Mutations at the interface between a nanobody and the phosphocarrier protein HPr

Target, bacterial HPr: MKHEQTFTIINRLGLHARAAAKFVTTASQFNADIHVSRDSRQVNGKSIMGVMMLAAAKGTEIEVTAEGDDAESALQAIGELIANFFGEGQ

Starting nanobody (VHH): EVQLLESGGGEVQPGGSLRLSCAASGFTVSSYSMSWYRQAPGKQREWVSTILSSGLTHYAESVKGRFTISRDNAKNTLYLQMSSLRAEDTAVYYCARLDLDFRPGTPLTAEMVWGQGTLVTVKP

Computed backbone of the complex, before any changes:
Amino acid sequence: MKHEQTFTIINRLGLHARAAAKFVTTASQFNADIHVSRDSRQVNGKSIMGVMMLAAAKGTEIEVTAEGDDAESALQAIGELIANFFGEGQ
Amino acid sequence: EVQLLESGGGEVQPGGSLRLSCAASGFTVSSYSMSWYRQAPGKQREWVSTILSSGLTHYAESVKGRFTISRDNAKNTLYLQMSSLRAEDTAVYYCARLDLDFRPGTPLTAEMVWGQGTLVTVKP
């Protein structure tokens, strides 16, 4: 089953190396295929180099697509991570 | 009615330990991202630690290795085990539940539900 959700990047440093690593670690816990899009550029959500290349700064909207039996749980976990500032406090 | 009640704060010597508790009612703790925040006098509230609904944990750099977040689903309670406490850990500590509102075609919105706080004082 395919699920999609738009997220706004809200942490101060955006999807820099540490945040991208946390994104990938979180996404990799799920069996679903996860892709992340920004401005028509799509990357594999389980690839740290892919996620970093989006260069999504604070205020950027990204669309996350998850497809698989645990897709909804994957989007929940990613949403929680982003809303908690990728564990950076700001 | 959703309620978060923190307890376990107090005075402690540097290097000491405390365990904070957050008793939750009106919802199941394990179904939400739960966090601890703290606010020192004259400072903005700052994030301390989060346990995701999945069980994954994250920590602020300033507390990593000293604090441990956990939950007890049978007691519906969130915990923060604090050790190696320092003067700069002095603050009111708050328990928080993250409410996410998934909305097709619009960006995710999020709100926090806060507890009343418990004071931790690390004496000089």

The site centered on the HPr helix spanning L75 to N84. The nanobody's CDR1 and CDR2 met target E80 and N84, while CDR3 reached across the helix to the strand carrying target Q5, T6 and F7. Binder W47, in the framework, lay against the target's G87–G89 loop. Residues are numbered sequentially along each chain, not by an antibody scheme. All complexes were modelled, and the outcomes are predictions drawn from them, not measurements. Each candidate was made from and compared with the best design so far, called the parent.

The first candidate was S53I+H58F+L108D. In the parent, binder S53 hydrogen-bonded to target E80 through both side chain and backbone, H58 touched target L81 and G87, and L108 rested on target F7 and G79 while pairing its backbone with that of T6. The calculation strongly disfavored the combination, and no reliable pose emerged. Losing a hydroxyl near E80 and placing a charge against F7 were both plausible causes, but could not be separated here.

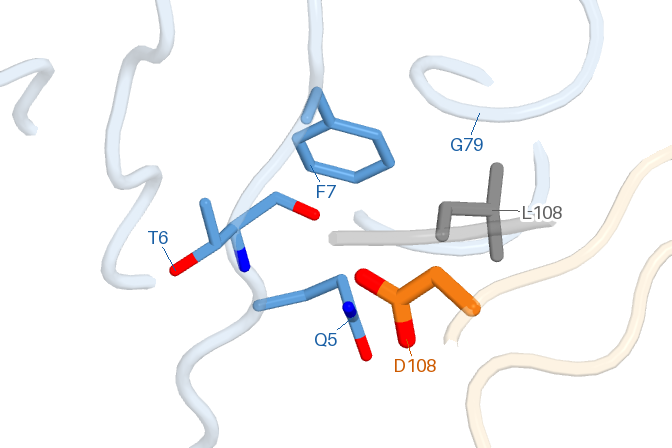
L108D overlaid on the parent's pose near target Q5, T6, F7 and G79, with the old side chain gray, the new one orange and target residues blue. Dashes in these pictures mark polar contacts in a single prediction; the discussion ignores those that don't recur across predictions.

S35N+L52R+R103L altered one residue in each CDR. Binder S35 had hydrogen-bonded to target N84, L52 had lain against target E80, and the R103 backbone had bonded to target Q5. This candidate was far inferior by the score. Its placement was uncertain, so there was no evidence that the new arginine paired with E80, and no single mutation could be blamed.

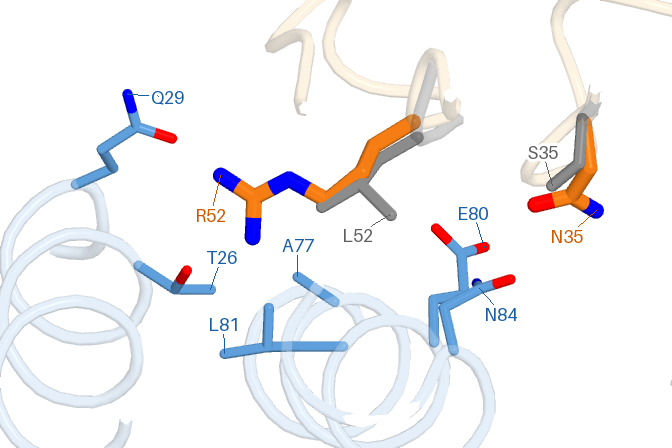
L52R and S35N superimposed on the parent's pose, with target residues including E80, L81 and N84.

In S35G+L52Y+S53A, the affected contacts were the bond from binder S35 to target N84 and those of binder L52 and S53 with target E80. Predicted binding diminished sharply, and the complex could not be modelled with confidence. The removal of two hydroxyls or crowding by the tyrosine may have been responsible.

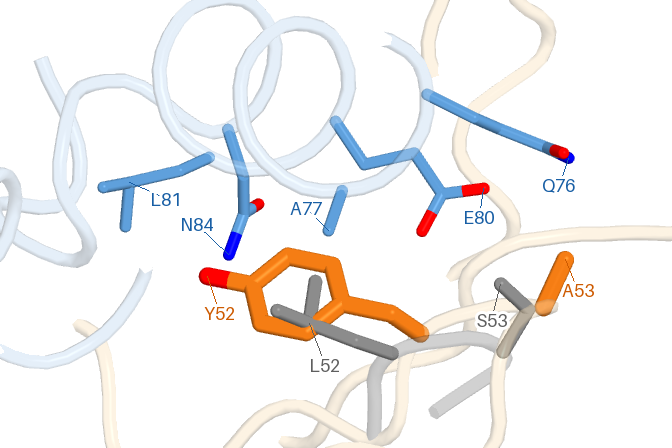
L52Y and S53A beside target Q76, A77, E80, L81 and N84.

T50S removed one methyl group from a binder residue that sat against target N84. The modelled interface deteriorated severely, leaving no dependable pose. Because serine retains the hydroxyl, the result suggested that threonine's methyl either filled space beside N84 or held the side chain in a useful orientation.

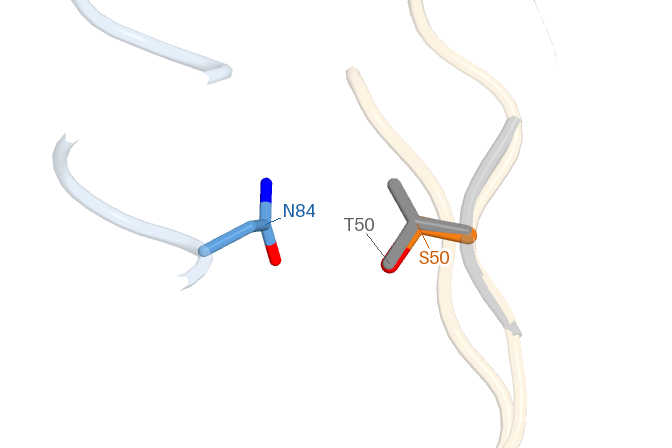
T50S laid onto the parent's pose next to target N84.

F102L replaced the CDR3 ring that contacted target Q5, L75 and Q76 with a smaller aliphatic group. The candidate was inferior by the score, although the loss was less severe than the preceding ones. Its contacts could not be assigned reliably. Leucine presumably kept some hydrophobic character at this spot but covered the surface between strand and helix less fully.

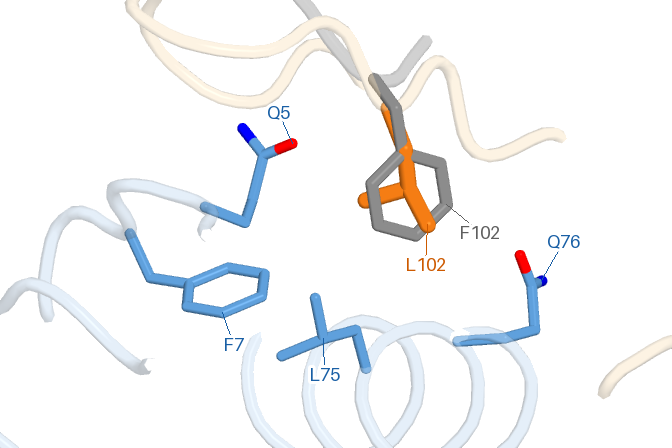
F102L among target Q5, F7, L75 and Q76.

F102Q put a polar amide in place of the same ring, facing target Q5, L75 and Q76. It was heavily disfavored by the calculation and gave no trustworthy pose. The order of phenylalanine, then leucine, then glutamine was consistent with a need for a broad nonpolar surface, even though two of the target neighbors were themselves glutamines.

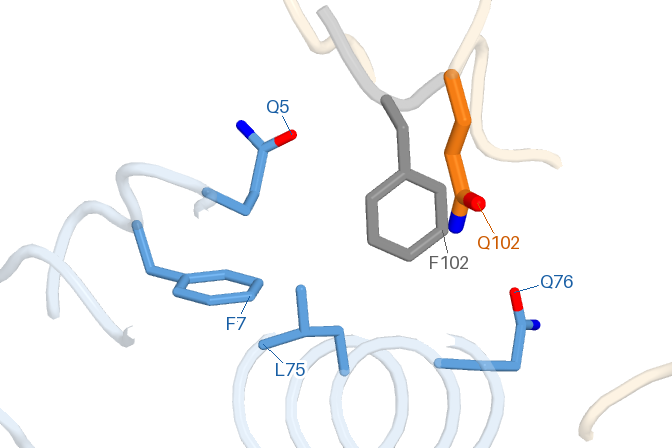
F102Q overlaid on the parent's pose with target Q5, F7, L75 and Q76.

L100V shortened the binder leucine that lay over target G79 and E80. The mutation was predicted to diminish binding greatly, and the binder's position became uncertain. Glycine leaves a shallow opening on a helix surface, and valine may have been unable to reach into it as leucine did.

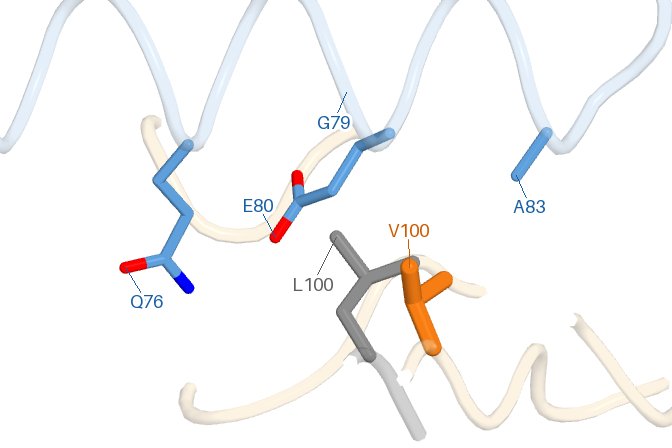
L100V facing target Q76, G79, E80 and A83.

S33A removed the hydroxyl from a CDR1 residue that touched target E80 and hydrogen-bonded to target N84. The modelled interface improved, and this candidate became the parent. A33 gave up the bond to N84, but stayed against E80 and bonded to it through its backbone. Elsewhere, the binder S31 backbone gained a hydrogen bond to target Q76, and binder L108 lost contact with target G79. A small shift in the seating of CDR1 may have outweighed the lost interactions.

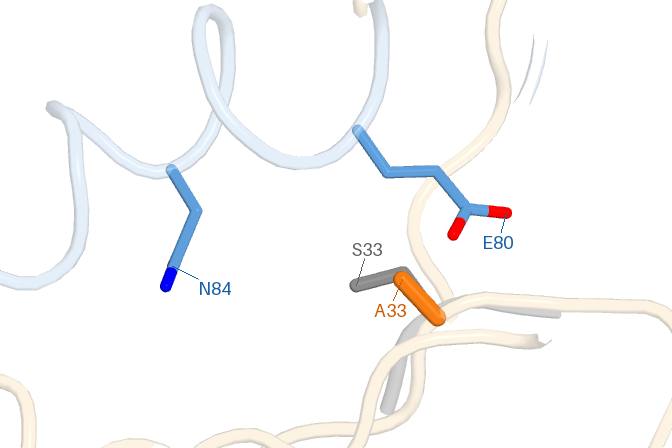
S33A with target E80 and N84.

On the S33A parent, L100I exchanged the leucine over target G79 and E80 for its isomer. The result was far inferior by the score, with no well-defined complex. Since side-chain volume was unchanged, shape was the likely issue. Isoleucine and valine both branch next to the backbone, whereas leucine branches one carbon farther out, where it may fit the helix better.

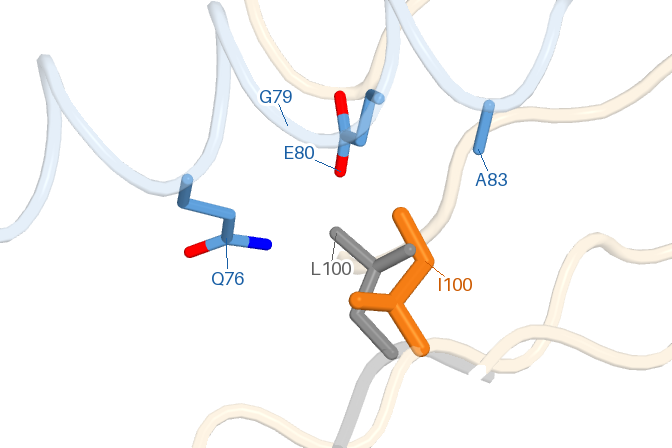
L100I against target Q76, G79, E80 and A83.

L108D was next examined alone. In this parent, binder L108 contacted target Q5 and F7 and formed a main-chain hydrogen bond with the backbone of T6. The calculation strongly disfavored the aspartate and yielded no reliable pose. Shielding a carboxylate from water beside F7 was probably costly, which may also have contributed to the outcome of the first candidate.

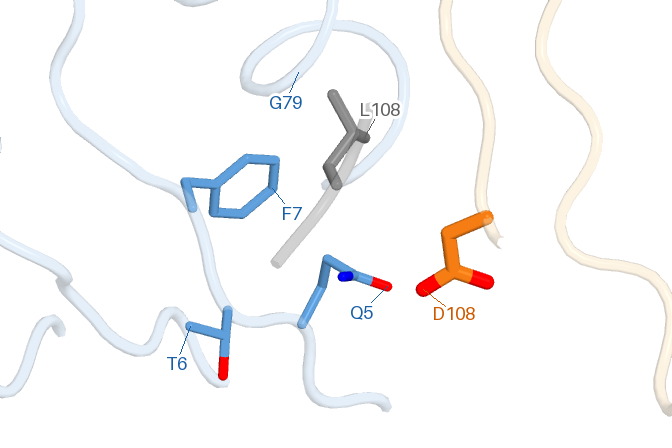
L108D placed on the parent's pose near target Q5, T6, F7 and G79.

L108N presented a neutral side chain of roughly leucine's size to the same target Q5–F7 stretch. The modelled interface again deteriorated greatly, and its contacts could not be trusted. Charge therefore seemed not to be the whole problem, since an uncharged polar group was also a poor substitute for leucine.

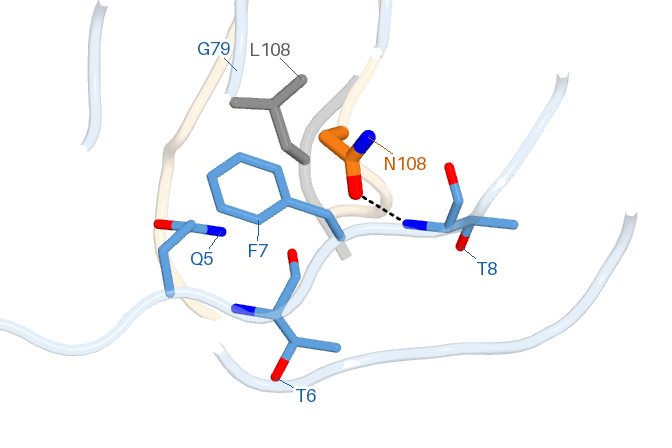
L108N alongside target Q5, T6, F7, T8 and G79.

L108E replaced the leucine on target Q5 and F7 with a longer, more flexible acid. Predicted binding fell steeply, and no pose was established. Taken together, the three substitutions suggested that nonpolar packing here supported the backbone pairing with target T6, although any of these residues could in principle make that bond.

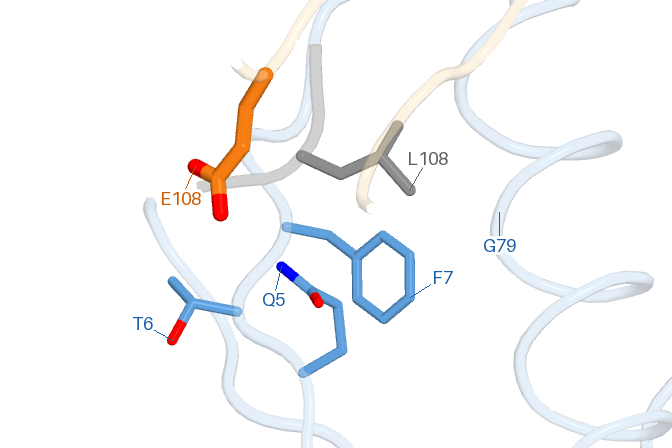
L108E superimposed on the parent's pose with target Q5, T6, F7 and G79.

A33Y+F102H+R103S changed the binder alanine against target E80, the ring on target Q5, L75 and Q76, and the arginine whose backbone bonded to Q5. By the score, it was much inferior to the parent. Without a dependable structure the cause remained open, though the greater polarity of histidine fitted the earlier pattern at position 102, and tyrosine may have been too large for position 33.

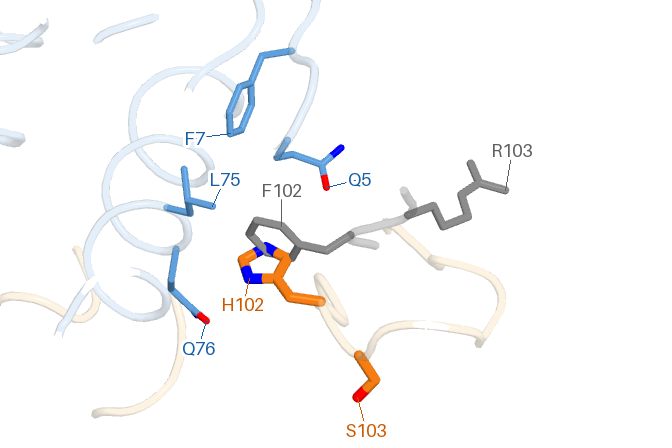
F102H and R103S overlaid on the parent's pose near target Q5, F7, L75 and Q76.

L56F enlarged a CDR2 residue that touched target T26. Predicted binding was essentially unchanged, and the mutation was not kept. The ring spread across target T25, T26 and Q29, so a wider contact did not in itself bring a benefit. This polar patch may have offered little reward for extra hydrophobic surface.

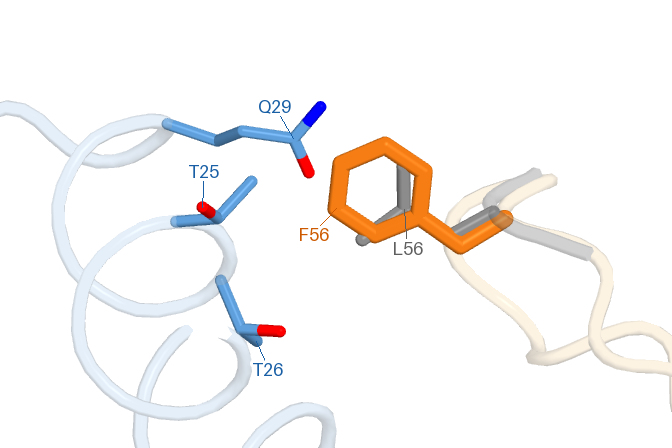
L56F beside target T25, T26 and Q29.

R103G removed the side chain of a binder residue whose contact with target Q5 was a backbone hydrogen bond. It was strongly disfavored by the calculation, and the binder could not be placed with confidence. That contact alone did not explain the loss, because glycine can form the same bond. Added flexibility may have loosened the CDR3 segment that met the target strand.

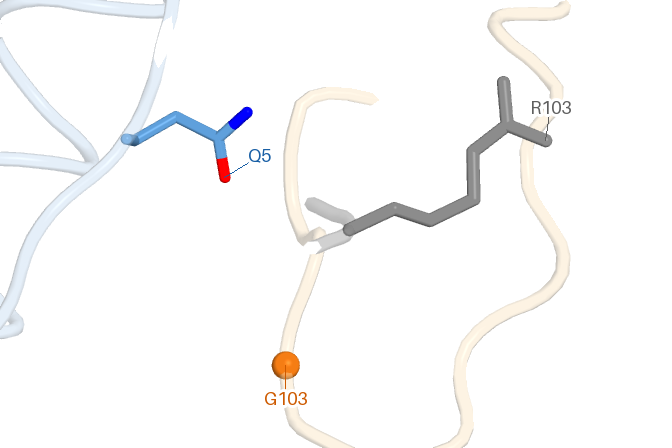
R103G laid onto the parent's pose next to target Q5.

S54I introduced a branched hydrophobic side chain where the binder's serine had only grazed target Q29. The mutation was predicted to boost binding greatly, and it joined S33A in the parent. I54 nestled against target Q29, F30 and A77, spanning two helices. It probably covered a nonpolar patch that serine had been too small and polar to use.

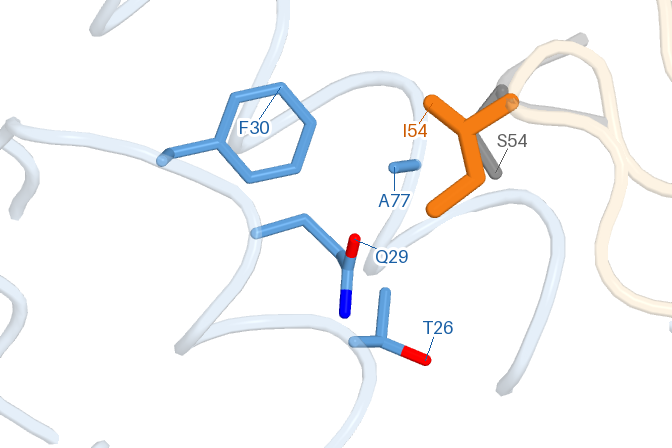
S54I with target T26, Q29, F30 and A77.

S31T+T106S+M112R combined two conservative exchanges with a new positive charge. The backbones of binder S31 and T106 had bonded to target Q76 and Q5, respectively, while M112 had made no consistent contact. The candidate was superior by the score, and all three mutations were carried forward. Both backbone bonds persisted, and R112 added a hydrogen bond to the main chain of target A83. That bond was a plausible source of the gain, but none of the mutations was tested alone.

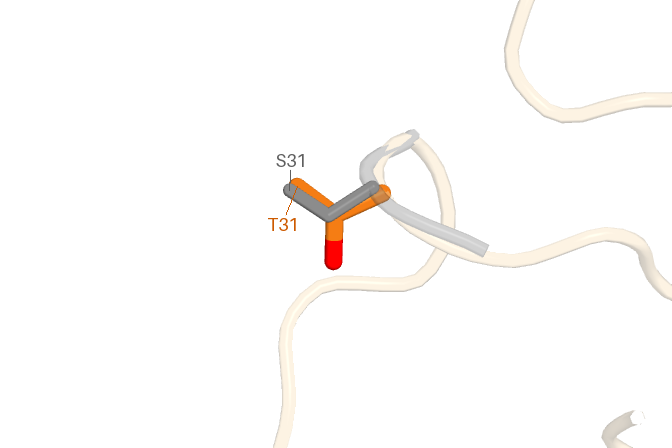
S31T, with no target residue near enough to be drawn.

T31Y placed a large aromatic side chain at the CDR1 position whose backbone bonded to target Q76. The modelled interface neither improved nor deteriorated appreciably, and the parent retained T31. Y31 kept the same bond and added no contact, which suggested that the side chain mattered little to the interface here.

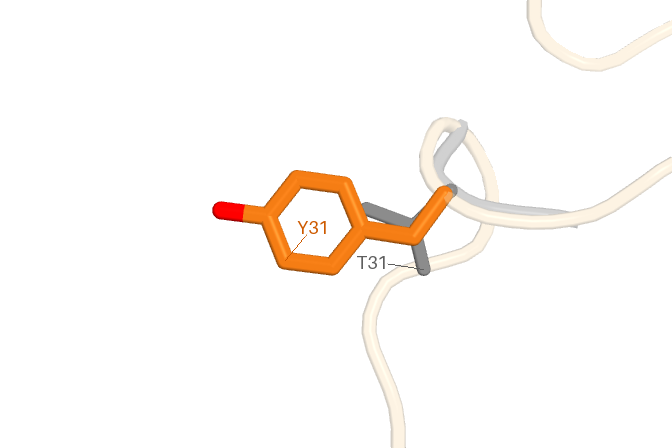
T31Y, shown without target residues because none lay close enough.

The best design overall was S31T+S33A+S54I+T106S+M112R, which the calculation strongly favored over the start. Its interface was predicted with confidence. In that model, binder T50 both touched and hydrogen-bonded to target N84, binder H58 lay against target K22 and G87, and the binder's framework E61 formed a salt bridge with target R18.

Final nanobody: EVQLLESGGGEVQPGGSLRLSCAASGFTVSTYAMSWYRQAPGKQREWVSTILSIGLTHYAESVKGRFTISRDNAKNTLYLQMSSLRAEDTAVYYCARLDLDFRPGSPLTAERVWGQGTLVTVKP

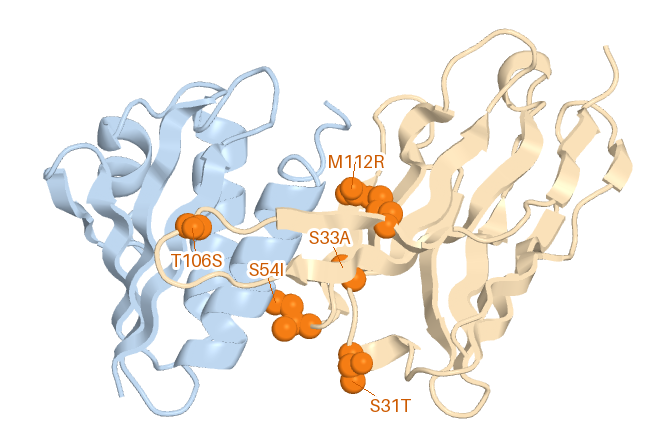
The whole final complex, with HPr pale blue, the nanobody pale orange and the side chains that differ from the start as orange spheres.

Overall, the predictions favored a binder that covered the HPr helix around E80 and the neighboring strand with closely fitting nonpolar side chains. In CDR3, this meant leucine at 100 over target G79 and E80, phenylalanine at 102 between target Q5 and L75, and leucine at 108 against target F7, supported by backbone bonds from binder positions 103, 106 and 108. In the other loops, they favored a small alanine at 33, threonine at 50 beside target N84, and a hydrophobic isoleucine at 54 on target F30 and A77. Binder W47, L52, S53 and L98 kept their contacts in the final model but were never varied individually, and arginine at 112 was supported only as part of a combination.

The changes to avoid, by the same predictions, were polar or acidic residues at binder position 108, smaller or more polar replacements for the ring at 102, branching next to the backbone at 100, glycine at 103 and loss of the methyl at 50. Larger aromatic groups at 31 and 56 brought no computed advantage. Added bulk was most clearly favored where it reached nonpolar target surface that the binder had left uncovered.